The target was an MxaD family protein from Gammaproteobacteria, or possibly one domain of it. The binder, a nanobody, faced a site made of a helix near the target's C-terminus and the loops beside it. All structures and binding effects described here were inferred by computation, not observed in experiments.

Target sequence: MKKIRIEKQIKCSADSLWELFADVTRSDWVPFANEIVLENNVRTFKMDGVGEIKEKIIEKDQANKSLTYSVIKSPAPLNHHLAKVTVLEDNNFSKLVWTSEVEPDEFEKLISDGMKSSIEMIKKILE

Starting nanobody: QVQLQESGGGLVQAGGSLRLSCAASGSIVRGNNIGWYRQAPGKQRELVAAIALNGMAIYANSVKGRFTISRDNAANTVYLQMNSLKPEDTAVYYCNVEVVRKNEGKRRYWGQGTQVTVSS

Predicted starting complex, target first:
């Protein structure tokens, strides 16, 4: 199992950053993603060049601005995936803390690269 | 408005090479997601190669090792170098840019396409 942790300042309010993640069907910040459909706390979307992905929303904590989710179906044969986004205040800006657990270890780079690419899109949308 | 124009398609023998170009209006190649897609007759459009805005290149398995995507930010142009072409590479090739703007989100733009035909 590999663990990924990314911490990044985003030059927007914590409320704005949280709103982006809290809207679990919002796809404009996900590179190459098509429309996201939510059913029974599972969001489903297609990523071009990757395929269909299903993610279960495990917990959405509005008070602490955290979202926990897991990839439960993907073209990559993951044995385990668990991710958490936490939005913290950082003066007048925000700090994104984004973690993932991945098995098998060979998919660490795939997941990490996707998280980093998404952060660059988030910055372009919100900053 | 974003405009994309592909060029460089044509007829080529199997084993040959082509270089596709995509000229974009404005300075939109830098800092956005860029890609090449193709659509063969009777099939769905598929991603061939892309550069994510963080600079990472992505290739379809069927073209890995044979095709190379690149960009020239100063010329606002995206390229696809296609080597060792096969008849199954025959398709219309489309340039794509996912432009991300503050408060507007993501917008996807497509070119008109350029035909690539690979003869045996």
């Amino acid at each position: 199992m590999k663990k990924i942790r990314i911490e990044k300042q985003i030059k927007c309010s914590a409320d704005s950053l949280w709103e982006l993640f809290a809207d679990v069907t919002r796809s404009d910040w996900v590179p190459f993603a098509n429309e996201i459909v939510l059913e029974n706390n599972v969001r489903t979307f297609k990523m071009d060049g990757v395929g269909e992905i299903k993610e279960k929303i495990i917990e959405k904590d509005q008070a602490n601005k955290s979202l926990t989710y897991s990839v439960i179906k993907s073209p990559a044969p993951l044995n385990h995936h668990l991710a958490k986004v936490t939005v913290l205040e950082d003066n007048n800006f925000s700090k994104l803390v984004w973690t993932s657990e991945v098995e098998p270890d060979e998919f660490e780079k795939l997941i990490s690269d996707g998280m980093k690419s998404s952060i660059e899109m988030i910055k372009k949308i919100l900053e | 408005q974003v405009q994309l124009q592909e060029s460089g398609g044509g007829l080529v023998q199997a084993g040959g090479s082509l270089r596709l170009s995509c000229a974009a209006s404005g300075s939109i190649v830098r800092g956005n997601n860029i890609g090449w897609y193709r659509q063969a007759p009777g099939k769905q459009r598929e991603l061939v190669a892309a550069i994510a805005l963080n600079g990472m290149a992505i290739y379809a398995n069927s073209v890995k090792g044979r095709f190379t995507i690149s960009r020239d930010n100063a010329a606002n142009t995206v390229y696809l170098q296609m080597n060792s072409l096969k008849p199954e590479d025959t398709a219309v090739y489309y340039c794509n840019v996912e432009v991300v703007r503050k408060n507007e989100g993501k917008r996807r733009y497509w070119g008109q396409g350029t035909q690539v035909t690979v003869s045996s």

Numbering runs sequentially along each chain, without an antibody scheme. Initially, all three CDRs touched the target helix between Asp113 and Ile125. Target Phe32 lay among several CDR side chains, and target Asp48 met CDR3 and the framework. Each design was made from, and compared with, the best so far, called the parent.

## Design 1: position 102

With asparagine in place of Lys102 in CDR3, predicted affinity fell. Asparagine kept a hydrogen bond to the backbone of target Glu127, but lost lysine's packing and its backbone bond to target Lys124. Binder Asn103 also lost its backbone bond to target Ile125, suggesting a loosened loop.

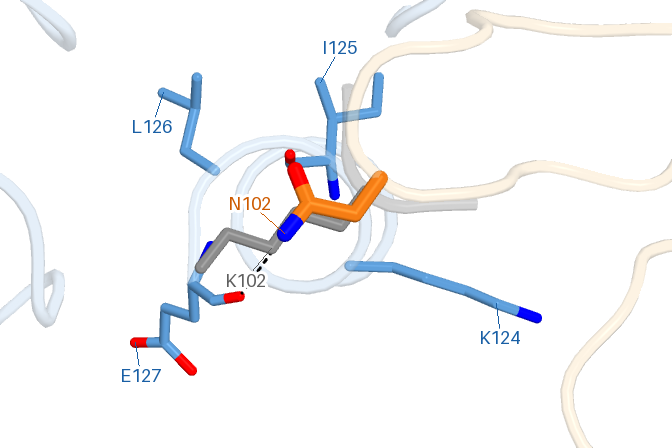
Asparagine (orange) in place of Lys102 (gray), with target residues Lys124 to Glu127 (blue). Each close-up shows one of several predicted models, with close polar atoms joined by dashes; the text follows the consensus of the predictions, so the two can differ.

## Design 2: position 54

Glycine in place of Asn54 in CDR2 gave a better predicted binder, which became the parent. Asparagine had rested against target Ser117, whereas glycine only grazed target Glu120. However, the backbone of binder Leu53 gained a hydrogen bond to Ser117, and binder Leu47 and Ala52 reached target Phe32 and Pro31, respectively. Removing a side chain may have let its neighbours settle closer.

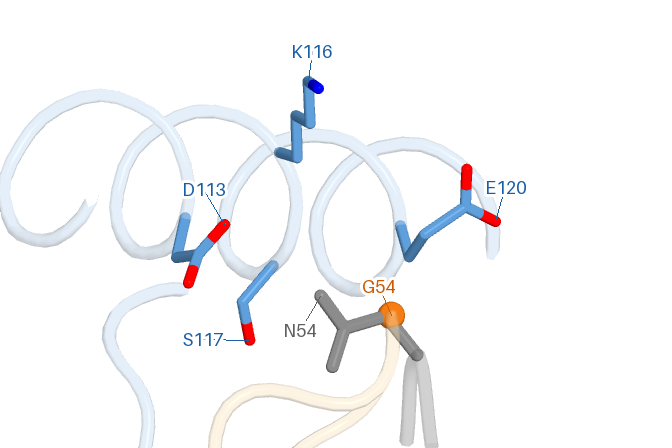
Glycine in place of Asn54, with target Ser117 and Glu120.

## Design 3: position 102

Leucine in place of Lys102 left computed binding essentially unchanged and was not kept. Leucine lost the hydrogen bond to target Glu127, but lay against target Leu126 and Glu127 and preserved the backbone bond to target Lys124. Lysine's positive charge therefore seemed dispensable.

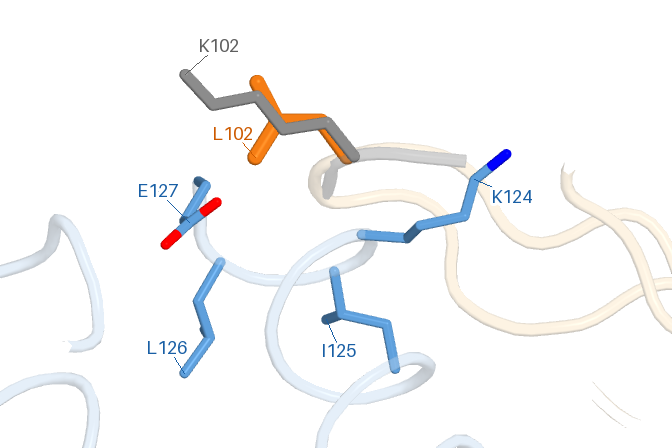
Leucine in place of Lys102, with target Lys124 to Glu127.

## Design 4: positions 32, 102 and 106

Serine in place of Asn32, phenylalanine in place of Lys102 and glutamine in place of Lys106 were together predicted to impair binding. The shorter serine lost the hydrogen bond to target Lys124, while phenylalanine added packing at the helix end. Lys106 had bonded to the backbone of target Val30 and Ala33 and touched target Met121; glutamine engaged only target Asp28. The losses apparently outweighed the new contacts.

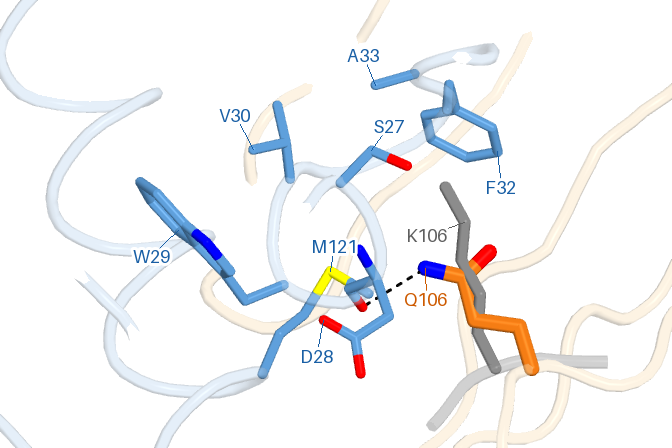
Glutamine in place of Lys106, with target Asp28, Val30, Ala33 and Met121.

## Design 5: positions 34, 54 and 56

Predicted affinity rose with leucine in place of Ile34, aspartate in place of Gly54 and leucine in place of Met56. All three were carried forward. Aspartate, a short hydrogen-bond acceptor, bonded to target Ser117 and packed against it and target Glu120, although binder Leu53 lost its own bond to Ser117. Leu56 retained only target Asp113 among methionine's partners, and position 34 remained peripheral. Aspartate was a plausible contributor, but its effect was not isolated.

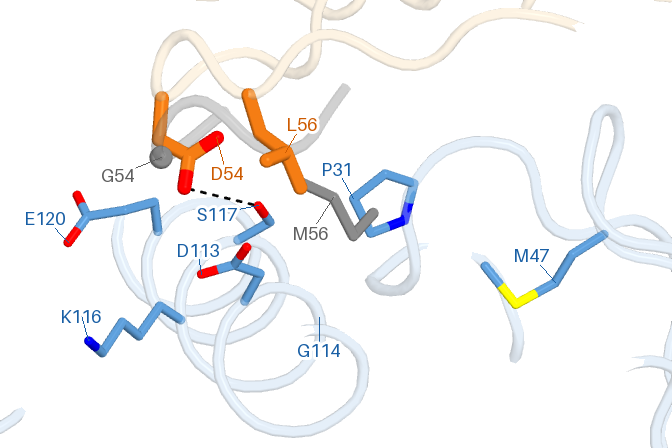
Leucine in place of Met56 and aspartate in place of Gly54, with target Asp113, Ser117 and Glu120.

## Design 6: position 108

Phenylalanine in place of Arg108 in CDR3 made a far poorer predicted binder. Arginine had formed a salt bridge with target Asp48 and a hydrogen bond to target Asn34. The nonpolar ring could offer neither and found no lasting contact. Binder Lys102 and Asn103 also lost hydrogen bonds near the target's C-terminus.

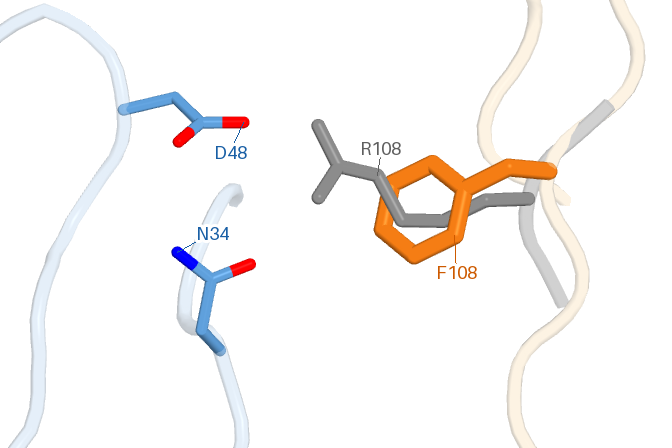
Phenylalanine in place of Arg108, with target Asn34 and Asp48.

## Design 7: position 108

With asparagine in place of Arg108, computed binding went down. This side chain also lost hold of target Asn34 and Asp48, though without phenylalanine's wider disruption. Polarity alone seemed no substitute for arginine's reach and charge.

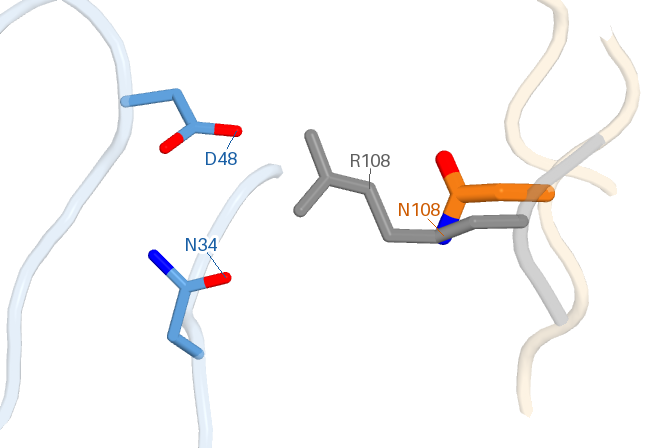
Asparagine in place of Arg108, with target Asn34 and Asp48.

## Design 8: positions 54, 100 and 102

This design had arginine in place of Asp54, leucine in place of Val100 and isoleucine in place of Lys102, and its predicted affinity was much lower. Arginine gained a salt bridge with target Glu120 but approached the like charge of target Lys8. Leucine kept valine's partners, while isoleucine lost target Glu127. Binder Asn103 and Arg108 lost hydrogen bonds too, so a weakened CDR3 may have contributed.

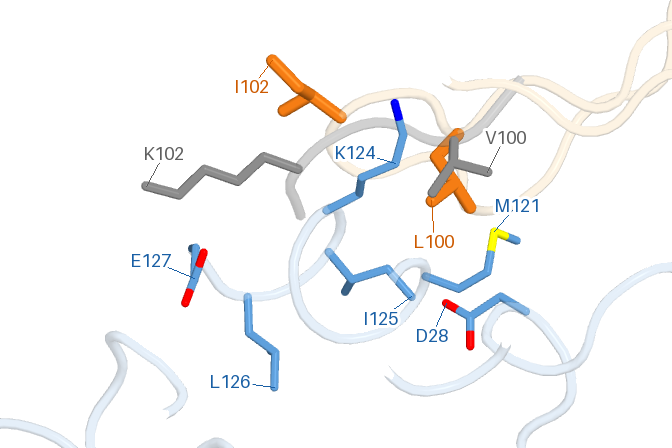
Leucine in place of Val100 and isoleucine in place of Lys102, with target Met121, Lys124, Ile125 and Glu127.

## Design 9: positions 31, 52 and 54

Aspartate in place of Gly31, serine in place of Ala52 and tyrosine in place of Asp54 sent computed binding sharply down. Locally, the contacts looked favorable: Asp31 kept the backbone bond to target Lys124, serine bonded to target Ser117, and tyrosine bonded to target Lys116 instead of Ser117. Yet binder Asn32, Leu53 and Asn103 lost contacts farther along the helix, perhaps the cost of accommodating larger residues.

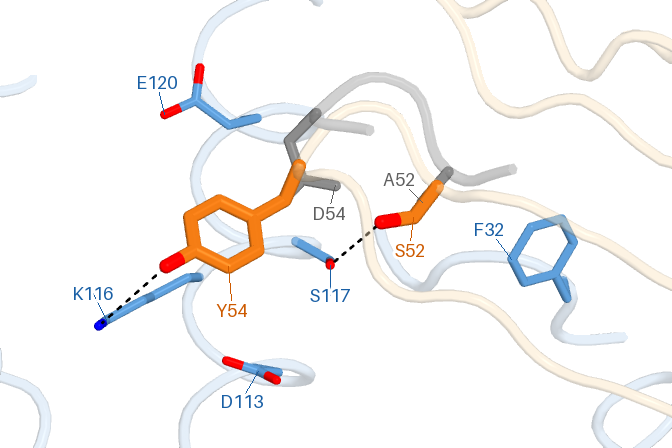
Tyrosine in place of Asp54 and serine in place of Ala52, with target Asp113, Lys116 and Ser117.

## Design 10: positions 53, 54 and 103

Predicted affinity fell with isoleucine in place of Leu53, asparagine in place of Asp54 and aspartate in place of Asn103. Each kept its predecessor's partners, including the hydrogen bonds to target Ser117 and Ile125, so the contacts did not explain the decline.

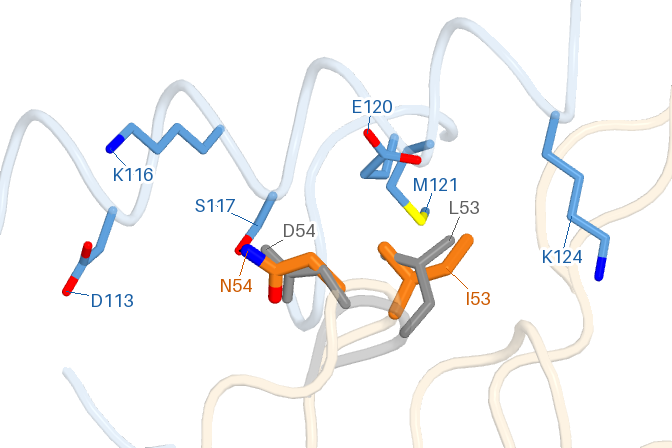
Isoleucine in place of Leu53 and asparagine in place of Asp54, with target Ser117, Glu120 and Met121.

## Design 11: positions 32, 33 and 53

Serine in place of Asn32, tyrosine in place of Asn33 and isoleucine in place of Leu53 were predicted to impair binding severely. In the parent, these CDR1 asparagines had bonded to target Lys124 and rested on target Pro31 and Phe32, respectively. Tyrosine may have been too bulky, but the new complex could not be modelled reliably enough to tell.

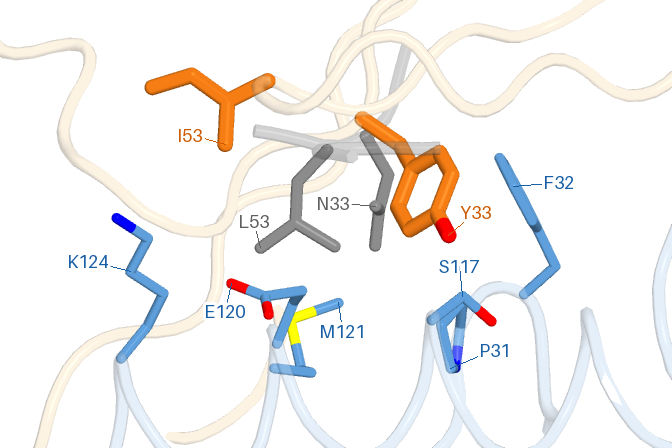
Tyrosine in place of Asn33 and isoleucine in place of Leu53, with target Pro31, Phe32 and Met121.

## Design 12: positions 50, 100 and 103

With isoleucine in place of Ala50, glutamine in place of Val100 and tryptophan in place of Asn103, predicted affinity fell steeply. Isoleucine added contact with target Asp48, but binder Ile58 and Glu98 stopped packing against target Phe32, suggesting crowding around that ring. Glutamine lost valine's contact with target Lys124, and tryptophan lost the backbone bond to target Ile125.

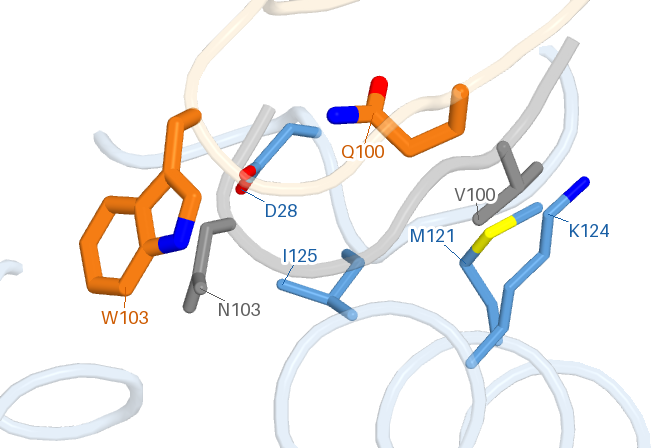
Glutamine in place of Val100 and tryptophan in place of Asn103, with target Met121, Lys124 and Ile125.

## Design 13: position 31

Glutamine in place of Gly31 in CDR1 gave a poorer predicted binder. The backbone hydrogen bond to target Lys124 survived, leaving no explanation in the contacts. Glycine may have allowed a loop shape that other residues adopt less easily.

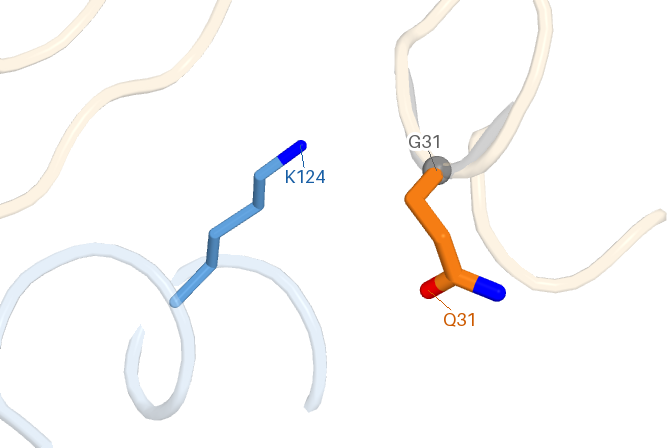
Glutamine in place of Gly31, with target Lys124.

## Design 14: positions 53, 56 and 106

Computed binding went far down with isoleucine in place of Leu53, methionine in place of Leu56 and glutamine in place of Lys106. Isoleucine lost target Lys124, while methionine added target Ser117. Glutamine again lacked the bonds to target Val30 and Ala33, whose backbone carbonyls probably suited lysine's long, positively charged side chain better.

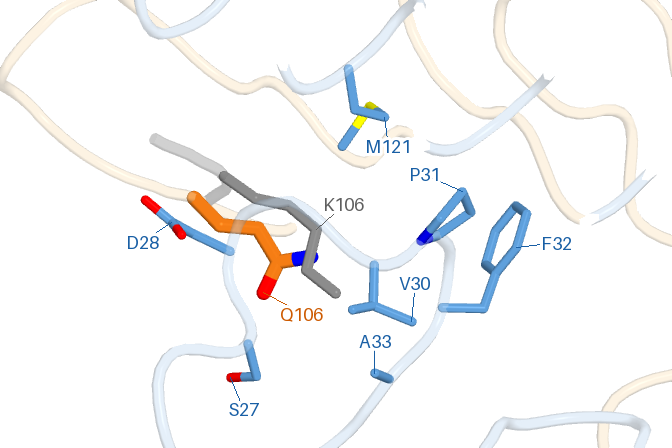
Glutamine in place of Lys106, with target Asp28, Val30 and Ala33.

## Design 15: positions 31, 54 and 101

Alanine in place of Gly31, glutamate in place of Asp54 and leucine in place of Arg101 gave much lower predicted affinity. The nanobody shifted on the target: CDR1 lost its bonds to target Lys124, and the framework lost packing against target Asp48. The longer glutamate left target Ser117 and lay against target Glu120 and Met121. Position 101 had little contact before or after, and the shift could not be traced to any one substitution.

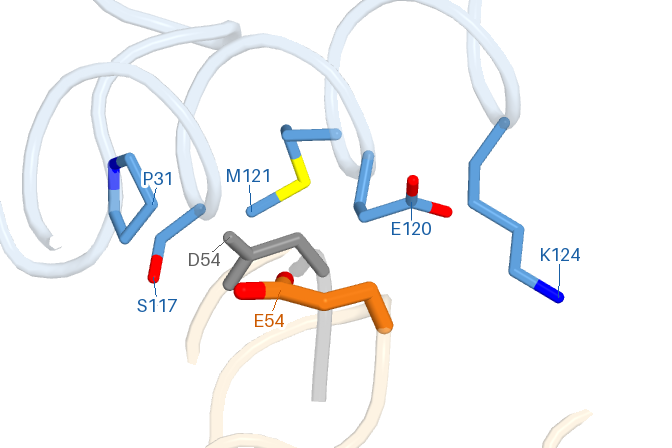
Glutamate in place of Asp54, with the parent overlaid on the new pose beside target Ser117, Glu120 and Met121.

## Design 16: position 100

With isoleucine in place of Val100, predicted affinity held about level, and the parent was retained. Both branched side chains nestled against target Met121, Lys124 and Ile125. This largely nonpolar patch seemed to accept the extra carbon without rewarding it.

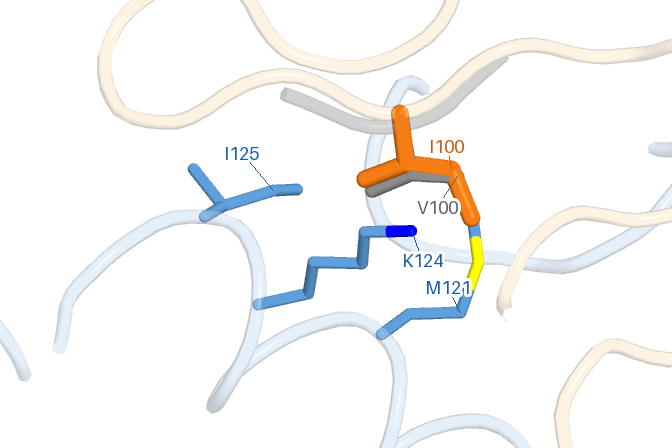
Isoleucine in place of Val100, with target Met121, Lys124 and Ile125.

## Design 17: positions 31, 33 and 56

Leucine in place of Gly31, histidine in place of Asn33 and isoleucine in place of Leu56 produced a much poorer predicted binder. Its placement was too uncertain to show what became of the former contacts with target Lys124, Pro31, Phe32 and Asp113. As in design 11, added bulk in CDR1 was a possible cause.

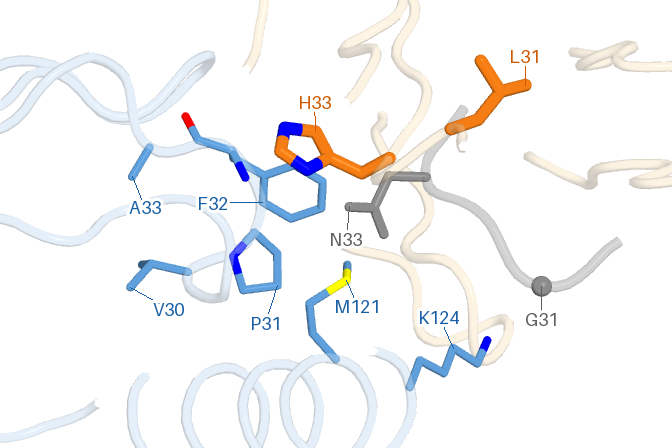
Histidine in place of Asn33 and leucine in place of Gly31, with target Pro31, Phe32 and Lys124.

## What the predictions favored

Design 5 was the best overall, with a confidently modelled interface and far higher predicted affinity than the start. It carried leucine in place of Ile34, aspartate in place of Asn54 and leucine in place of Met56.

Final nanobody: QVQLQESGGGLVQAGGSLRLSCAASGSIVRGNNLGWYRQAPGKQRELVAAIALDGLAIYANSVKGRFTISRDNAANTVYLQMNSLKPEDTAVYYCNVEVVRKNEGKRRYWGQGTQVTVSS

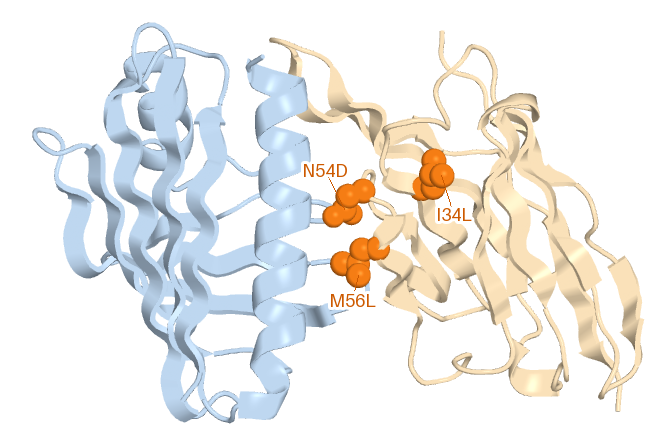
The final complex, with the target pale blue, the binder pale orange and side chains that differ from the start as orange spheres.

At the target's loops, the predictions most clearly favored the long, positive binder Arg108 facing target Asn34 and Asp48. Binder Lys106 also appeared valuable, though it was never changed alone. Binder Asn33, Ala50, Ile58 and Glu98 surrounded target Phe32, while framework Tyr37 and Leu47, both untested, met target Asp48.

Along the helix, they favored a binder with glycine at 31 and valine or isoleucine at 100. Lysine or leucine served at 102, where asparagine did not. Combined substitutions gave more tentative support to hydrogen-bonding asparagines at 32 and 103, leucines at 53 and 56, and a short aspartate at 54 facing target Ser117.

The changes to avoid, on these predictions, were replacing binder Arg108 or Lys106 with neutral residues, enlarging positions 31, 33, 50 or 54, and gaining new contacts at the expense of existing backbone hydrogen bonds.